# Side-chain swaps in a nanobody modelled against the ribonuclease P protein

The surface covered by the nanobody was a largely helical patch, rich in charged side chains and bordered by loop residues, on the protein component of ribonuclease P from Actinomyces. All structures and outcomes were computed rather than measured, so every effect on binding is a prediction.

Target sequence: MLDAAHRLLRGDDFSSAVRTGARSGSRRLVLHYRAGESGDHAPALVGVVVPKKQVPLATHRNRIKRRVRAIMAERLDGLQPGSRLVIRGLAGADGASSADLARDIDRLLDRCRRLAAQGRRR

Starting nanobody: EVQLVESGGGLVQAGGFLRLSCELRGSSFSFGVMAWFRQAPGKEREFVAGMAWKTIYAEFVKGRFTISRDNAKSTVYLQMSSLKPEDTAIYFCARVVKLRNIDWVGGAKYWGRGTQVTVSS

Backbone model:
Amino acid sequence: MLDAAHRLLRGDDFSSAVRTGARSGSRRLVLHYRAGESGDHAPALVGVVVPKKQVPLATHRNRIKRRVRAIMAERLDGLQPGSRLVIRGLAGADGASSADLARDIDRLLDRCRRLAAQGRRR
Amino acid sequence: EVQLVESGGGLVQAGGFLRLSCELRGSSFSFGVMAWFRQAPGKEREFVAGMAWKTIYAEFVKGRFTISRDNAKSTVYLQMSSLKPEDTAIYFCARVVKLRNIDWVGGAKYWGRGTQVTVSS
């Protein structure tokens, strides 16, 4: 489970990752990733949003969020300190297995990190 | 289901070298925190080397072992050189999911079965 120290809770952090971070997407998820700066020791932060327009049922949105957070809990220490990650759940995430979501997350996050290292957003 | 498969262990003379391999199956490797541990008879399992956002080595290993990864093969390696008899142990690969106060053993969730390394004098 993703503990509170690693949850991205502030709107400013959300905006920063979305507006300035690298972006990568699939049919199930969109990731926005901003790498931490050298010398930053703050915990990596992860935010998960599932828009009502994408997934109308609240119980389904909560299930997707729980699964994505559990997946990220096992990956946090692979992220550079100071990193900010926003994961947006799309309609394709509804009904997707945790294994499918994890494969998407790993592929998309790898792409985001490569883009960030190159100074690219897309 | 996560599976870890070690290979590359064996018998080698002091001063020799070995390359251990660990293949991760059933999960993506790219953002996994992977580590090598070892356990000699009658001793507790101890951290050897880890690959998180950067590489980290136990104090006793500096300069002799190198951890690396090949994302395409979902494999992590431990290149061991200048081996000593005291390096004799079963070497384990693990997927580490939480690092609390540099507690690599406590953070390891998925373990391989281990590969024996024996260094003769």

Residues were numbered sequentially along each chain, not by an antibody scheme. Each round modified the parent sequence, meaning the best design up to that point.

## Round 1: S28N+F31L

The mutant S28N+F31L had diminished predicted binding. Both swaps lay in CDR1, the binder's first recognition loop. Neither the starting design nor the mutant could be placed reliably on the target, so no contact explained the decline.

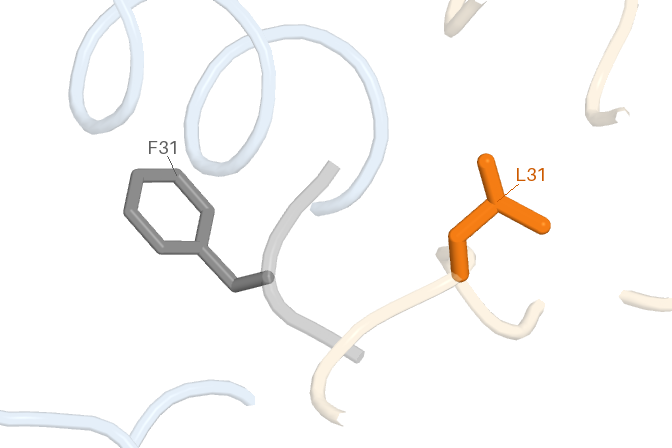
F31L, with the old binder laid onto the new pose and no target residue near enough to draw; close-ups show old side chains in gray, new ones in orange and target residues in blue. Each close-up shows one of several predicted models, with close polar atoms joined by dashes; the text follows the consensus of the predictions, so the two can differ.

## Round 2: S28R+F31D

In the presence of S28R+F31D, modelled binding appeared diminished. With charges at the same two CDR1 positions, the binder's placement stayed uncertain and the loss unexplained. The starting design remained the parent sequence.

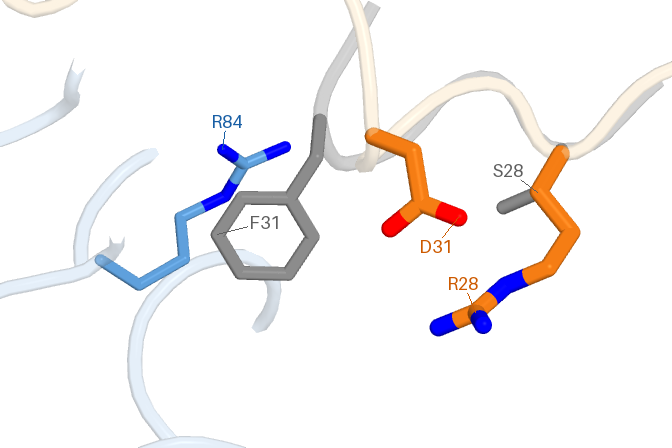
S28R+F31D with target R84, the old binder overlaid on the new pose.

## Round 3: G32L+N101G

Relative to the parent sequence, G32L+N101G made the predicted interaction far stronger. A well-defined complex emerged, in which L32 of CDR1 rested against target R75, while G101 of CDR3 made no lasting contact. Leucine plausibly supplied a nonpolar surface for the arginine's aliphatic stem, although an indirect contribution from G101 could not be excluded. Both swaps were carried forward.

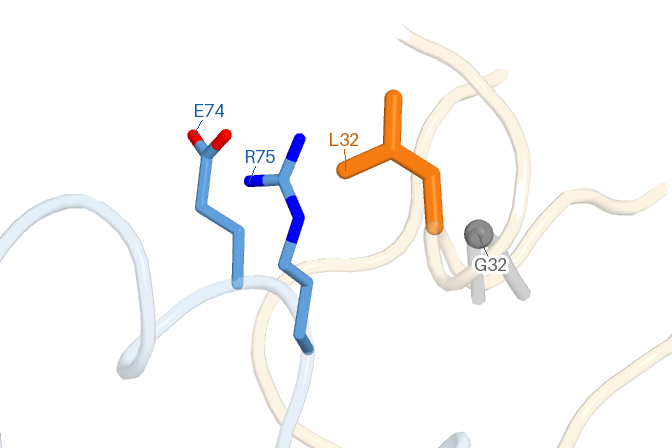
G32L beside target E74 and R75.

## Round 4: F31L+A108P

For the mutant F31L+A108P, computed binding was greatly diminished. Binder F31 had nestled among target R75, L79, D106, L109, D110 and R113, whereas A108 in CDR3 had no stable partner. The mutant lost its reliable placement. Either removal of the ring or a proline-induced change in CDR3 could have been responsible.

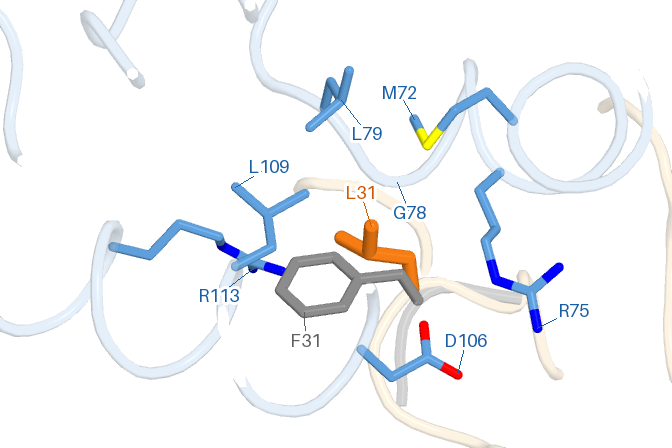
F31L with target M72, R75, G78, L79, D106, L109 and R113.

## Round 5: V96G

With V96G present, predicted binding appeared enhanced. In CDR3, valine had only grazed target E74, but glycine hydrogen-bonded to it through the backbone. Binder V33 also gained a backbone-to-backbone hydrogen bond with target E74 and contact with R75. Removing the branched side chain probably allowed a closer approach, outweighing the loss of binder F29's backbone bond to target D106 and binder F31's contact with target L79. V96G joined the parent sequence.

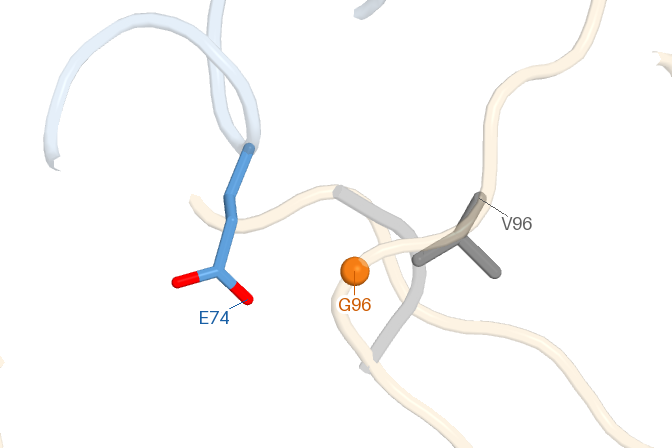
V96G with target E74, the old binder overlaid on the new pose.

## Round 6: G96N+R100Q

Compared with the parent sequence, G96N+R100Q made the modelled interaction far weaker. Binder N96 lay against target E74 and hydrogen-bonded to it, but glycine's backbone bond was gone, as were binder V33's backbone bond to target E74 and its contact with R75. Neither residue at binder position 100 engaged the target steadily, making renewed bulk at 96 the likelier cause.

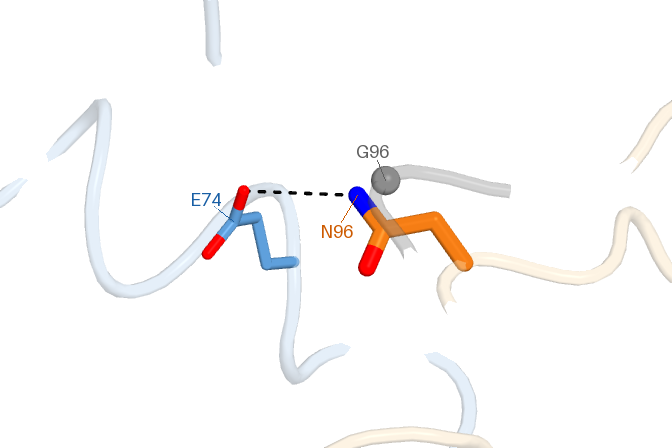
G96N beside target E74.

## Round 7: R95L

The mutant R95L showed greatly diminished predicted binding. R95 in CDR3 had formed a salt bridge with target E74, which uncharged leucine could not maintain. Binder S28 also lost its backbone bond to target R75 and its contacts with A102 and R103. A new salt bridge from binder K109 to target E74 evidently failed to compensate.

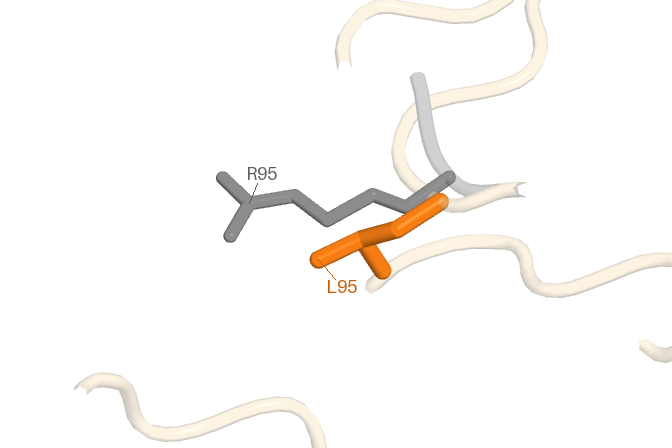
R95L, the old binder overlaid on the new pose, with no target residue close enough to draw.

## Round 8: V33P+G96S

In the presence of V33P+G96S, computed binding appeared sharply diminished. Binder P33 still touched target D77 but lost contact with R75 and the backbone bond to E74, consistent with proline's lack of an amide hydrogen. Binder S96 merely brushed target E74. Two backbone bonds to that glutamate thus vanished together, and recovery of binder F29's bond to target D106 did not offset them.

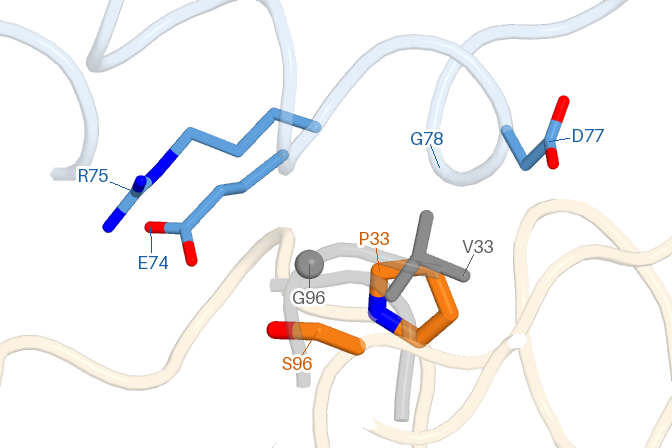
V33P+G96S with target E74, R75, D77 and G78.

## Round 9: F31L+K98G

Relative to the parent sequence, F31L+K98G made the predicted interaction much weaker. Binder L31 reached target R75, L109 and R113 but no longer D106 or D110. Nearby, binder S28 lost contact with target A102 and R103, and binder S30 lost its backbone bond to target D106. The CDR3 swap removed only a glancing contact with target D3. Leucine therefore seemed a poor substitute for a flat ring, though its effect was not isolated.

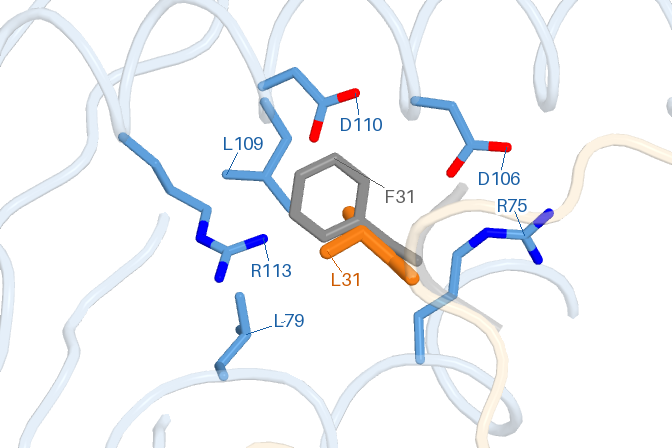
F31L among target R75, L79, D106, L109, D110 and R113.

## Round 10: S30Y

For the mutant S30Y, modelled binding was diminished. The CDR1 tyrosine kept serine's backbone bond to target D106 and added contact and a hydrogen bond with D110. Binder F31 regained target L79, but binder L32 lost target R75. The larger residue may have shifted the loop, costing more than its new contacts returned.

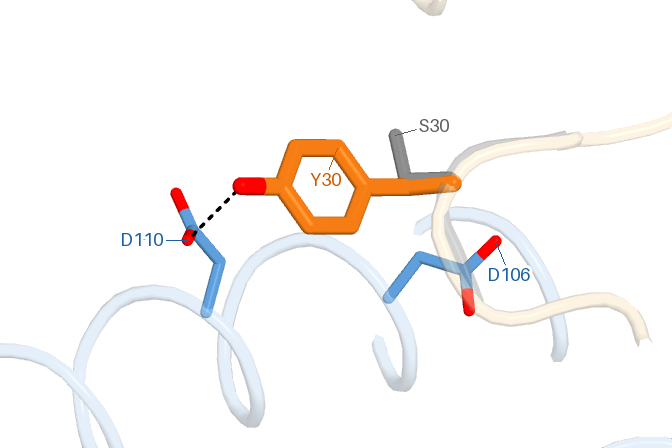
S30Y beside target D106 and D110.

## Round 11: S28T+L99A

With S28T+L99A present, predicted binding appeared greatly diminished. Binder T28 hydrogen-bonded to target R75 and D106 but lacked serine's backbone bond to R75 and its contact with A102. Binder S30 lost its backbone bond to target D106, and binder V33 its contact with target R75. In CDR3, A99 sat more firmly against target D77 than leucine had. Threonine's branching may have disturbed CDR1, although the two swaps could not be separated.

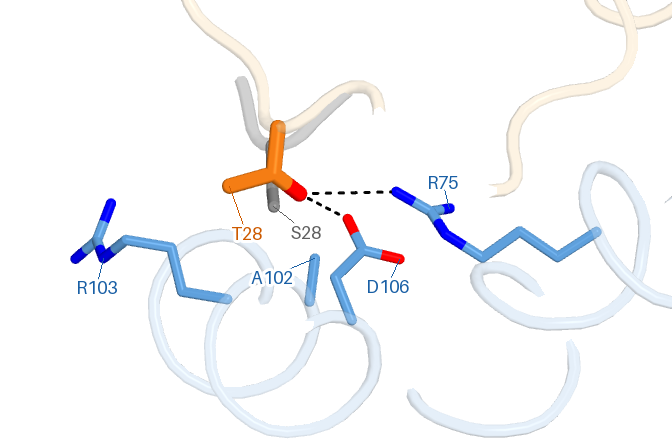
S28T with target R75, A102, R103 and D106.

## Round 12: F29Y+R95Q

Against the parent sequence, F29Y+R95Q made the computed interaction far weaker. The mutant had no dependable placement, so its contacts could not be read. Binder F29 had only skimmed target D106, whereas binder R95 had paired with target E74. Loss of that positive charge was the more plausible cause, in agreement with R95L.

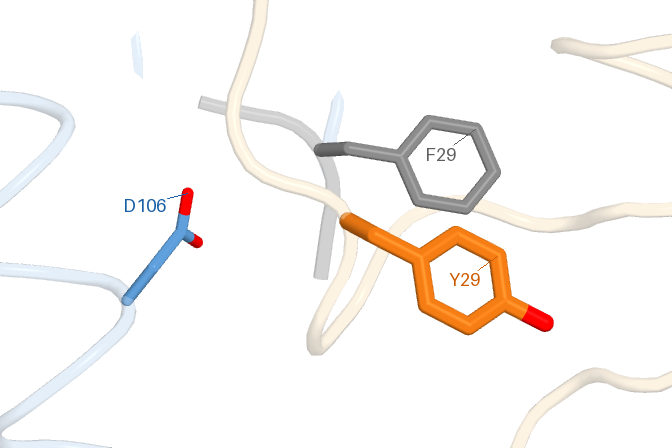
F29Y beside target D106.

## Round 13: L32Y+G96P

The mutant L32Y+G96P had severely diminished predicted binding. Binder Y32 exchanged leucine's close fit against target E74 and R75 for a hydrogen bond to E74, while binder P96, lacking an amide hydrogen, lost the backbone bond there. Binder R95 gained a bond to the target E74 backbone, but binder S28 lost its links to target R75, A102 and R103. Either swap could have unsettled the interface.

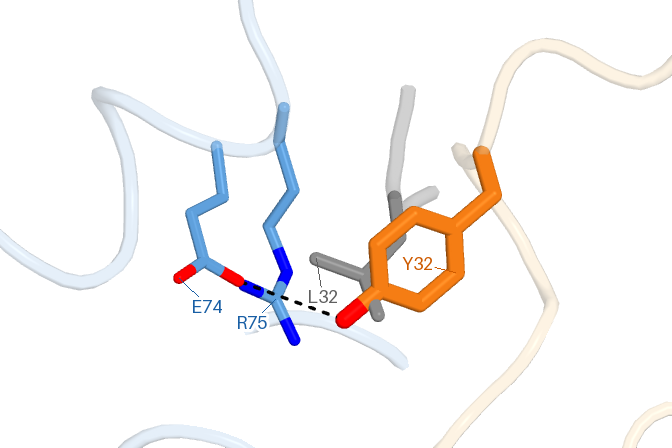
L32Y beside target E74 and R75.

## Round 14: G96Q+V97I

In the presence of G96Q+V97I, modelled binding appeared diminished. Binder Q96 leaned on target E74 without the backbone bond, and binder I97 lost valine's marginal contact with target D77. Binder V33 again parted from target R75, suggesting that a side chain at 96 hindered close approach.

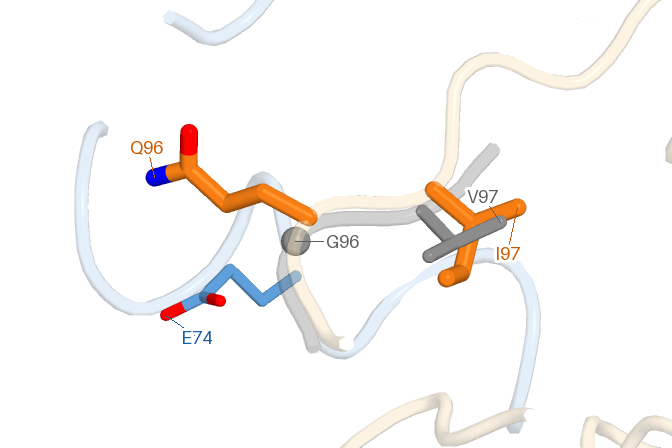
G96Q+V97I with target E74.

## Round 15: K98H

Relative to the parent sequence, K98H made the predicted interaction neither appreciably stronger nor weaker. The CDR3 lysine had lightly touched target D3 and D77, and histidine brushed only D77, while binder F31 regained target L79. The position seemed peripheral, and the swap was not retained.

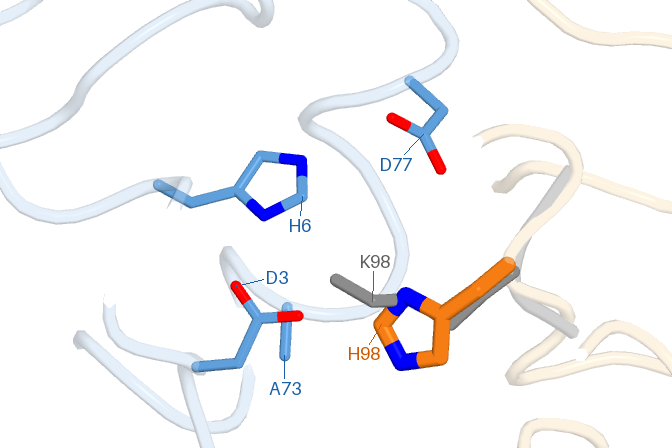
K98H with target D3, H6, A73 and D77.

## Round 16: F31H+R100N

For the mutant F31H+R100N, computed binding was enhanced. Binder H31 preserved phenylalanine's contacts with target R75, D106, L109, D110 and R113 and added a hydrogen bond to R113, although binder S30 fitted less closely against target D106. A flat, polar ring plausibly suited these mostly charged surroundings. Binder position 100 still had no stable target contact, but a contribution from R100N could not be ruled out. Both swaps were kept.

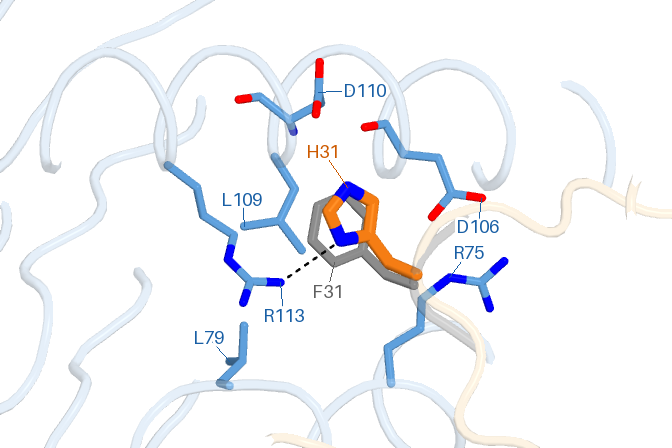
F31H among target R75, L79, D106, L109, D110 and R113.

## The final design and the target's preferences

The best design carried F31H+G32L+V96G+R100N+N101G. It had a confidently modelled interface and was predicted to bind far better than the starting nanobody.

Final sequence: EVQLVESGGGLVQAGGFLRLSCELRGSSFSHLVMAWFRQAPGKEREFVAGMAWKTIYAEFVKGRFTISRDNAKSTVYLQMSSLKPEDTAIYFCARGVKLNGIDWVGGAKYWGRGTQVTVSS

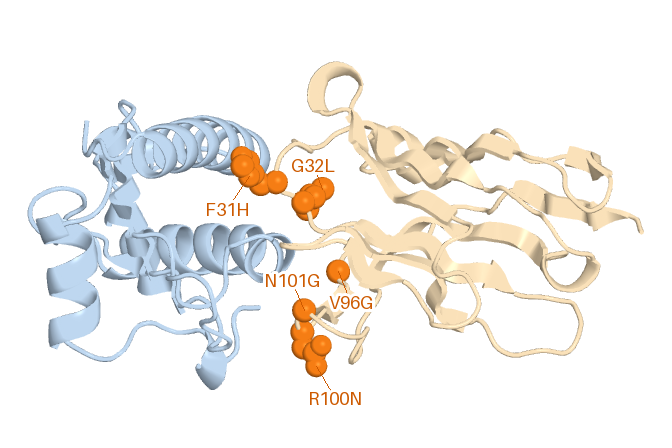
The final complex, with the target pale blue, the binder pale orange and side chains that differ from the start as orange spheres.

The predictions favored a binder that laid CDR1 along the target helices, with small serines at 28 and 30 bonding to target D106, a flat and preferably polar ring at 31 reaching target R113, and leucine at 32 against target R75. Target E74 was held by a salt bridge from binder R95 and backbone bonds from binder V33 and G96; of the residues tried at 96, only glycine made that bond. In CDR2, the unvaried A52 and W53 covered target D77 to P81, with backbone bonds to D77 from binder W53 and from L99 in CDR3.

The predictions disfavored removing the charge at binder position 95, placing tyrosine at 30 or keeping a side chain at 96. Threonine at 28, leucine at 31, tyrosine at 32 and proline at 33 also seemed best avoided, though each was tested only alongside another swap. Overall, the models favored new polar contacts that left the existing close fit and backbone bonds largely intact.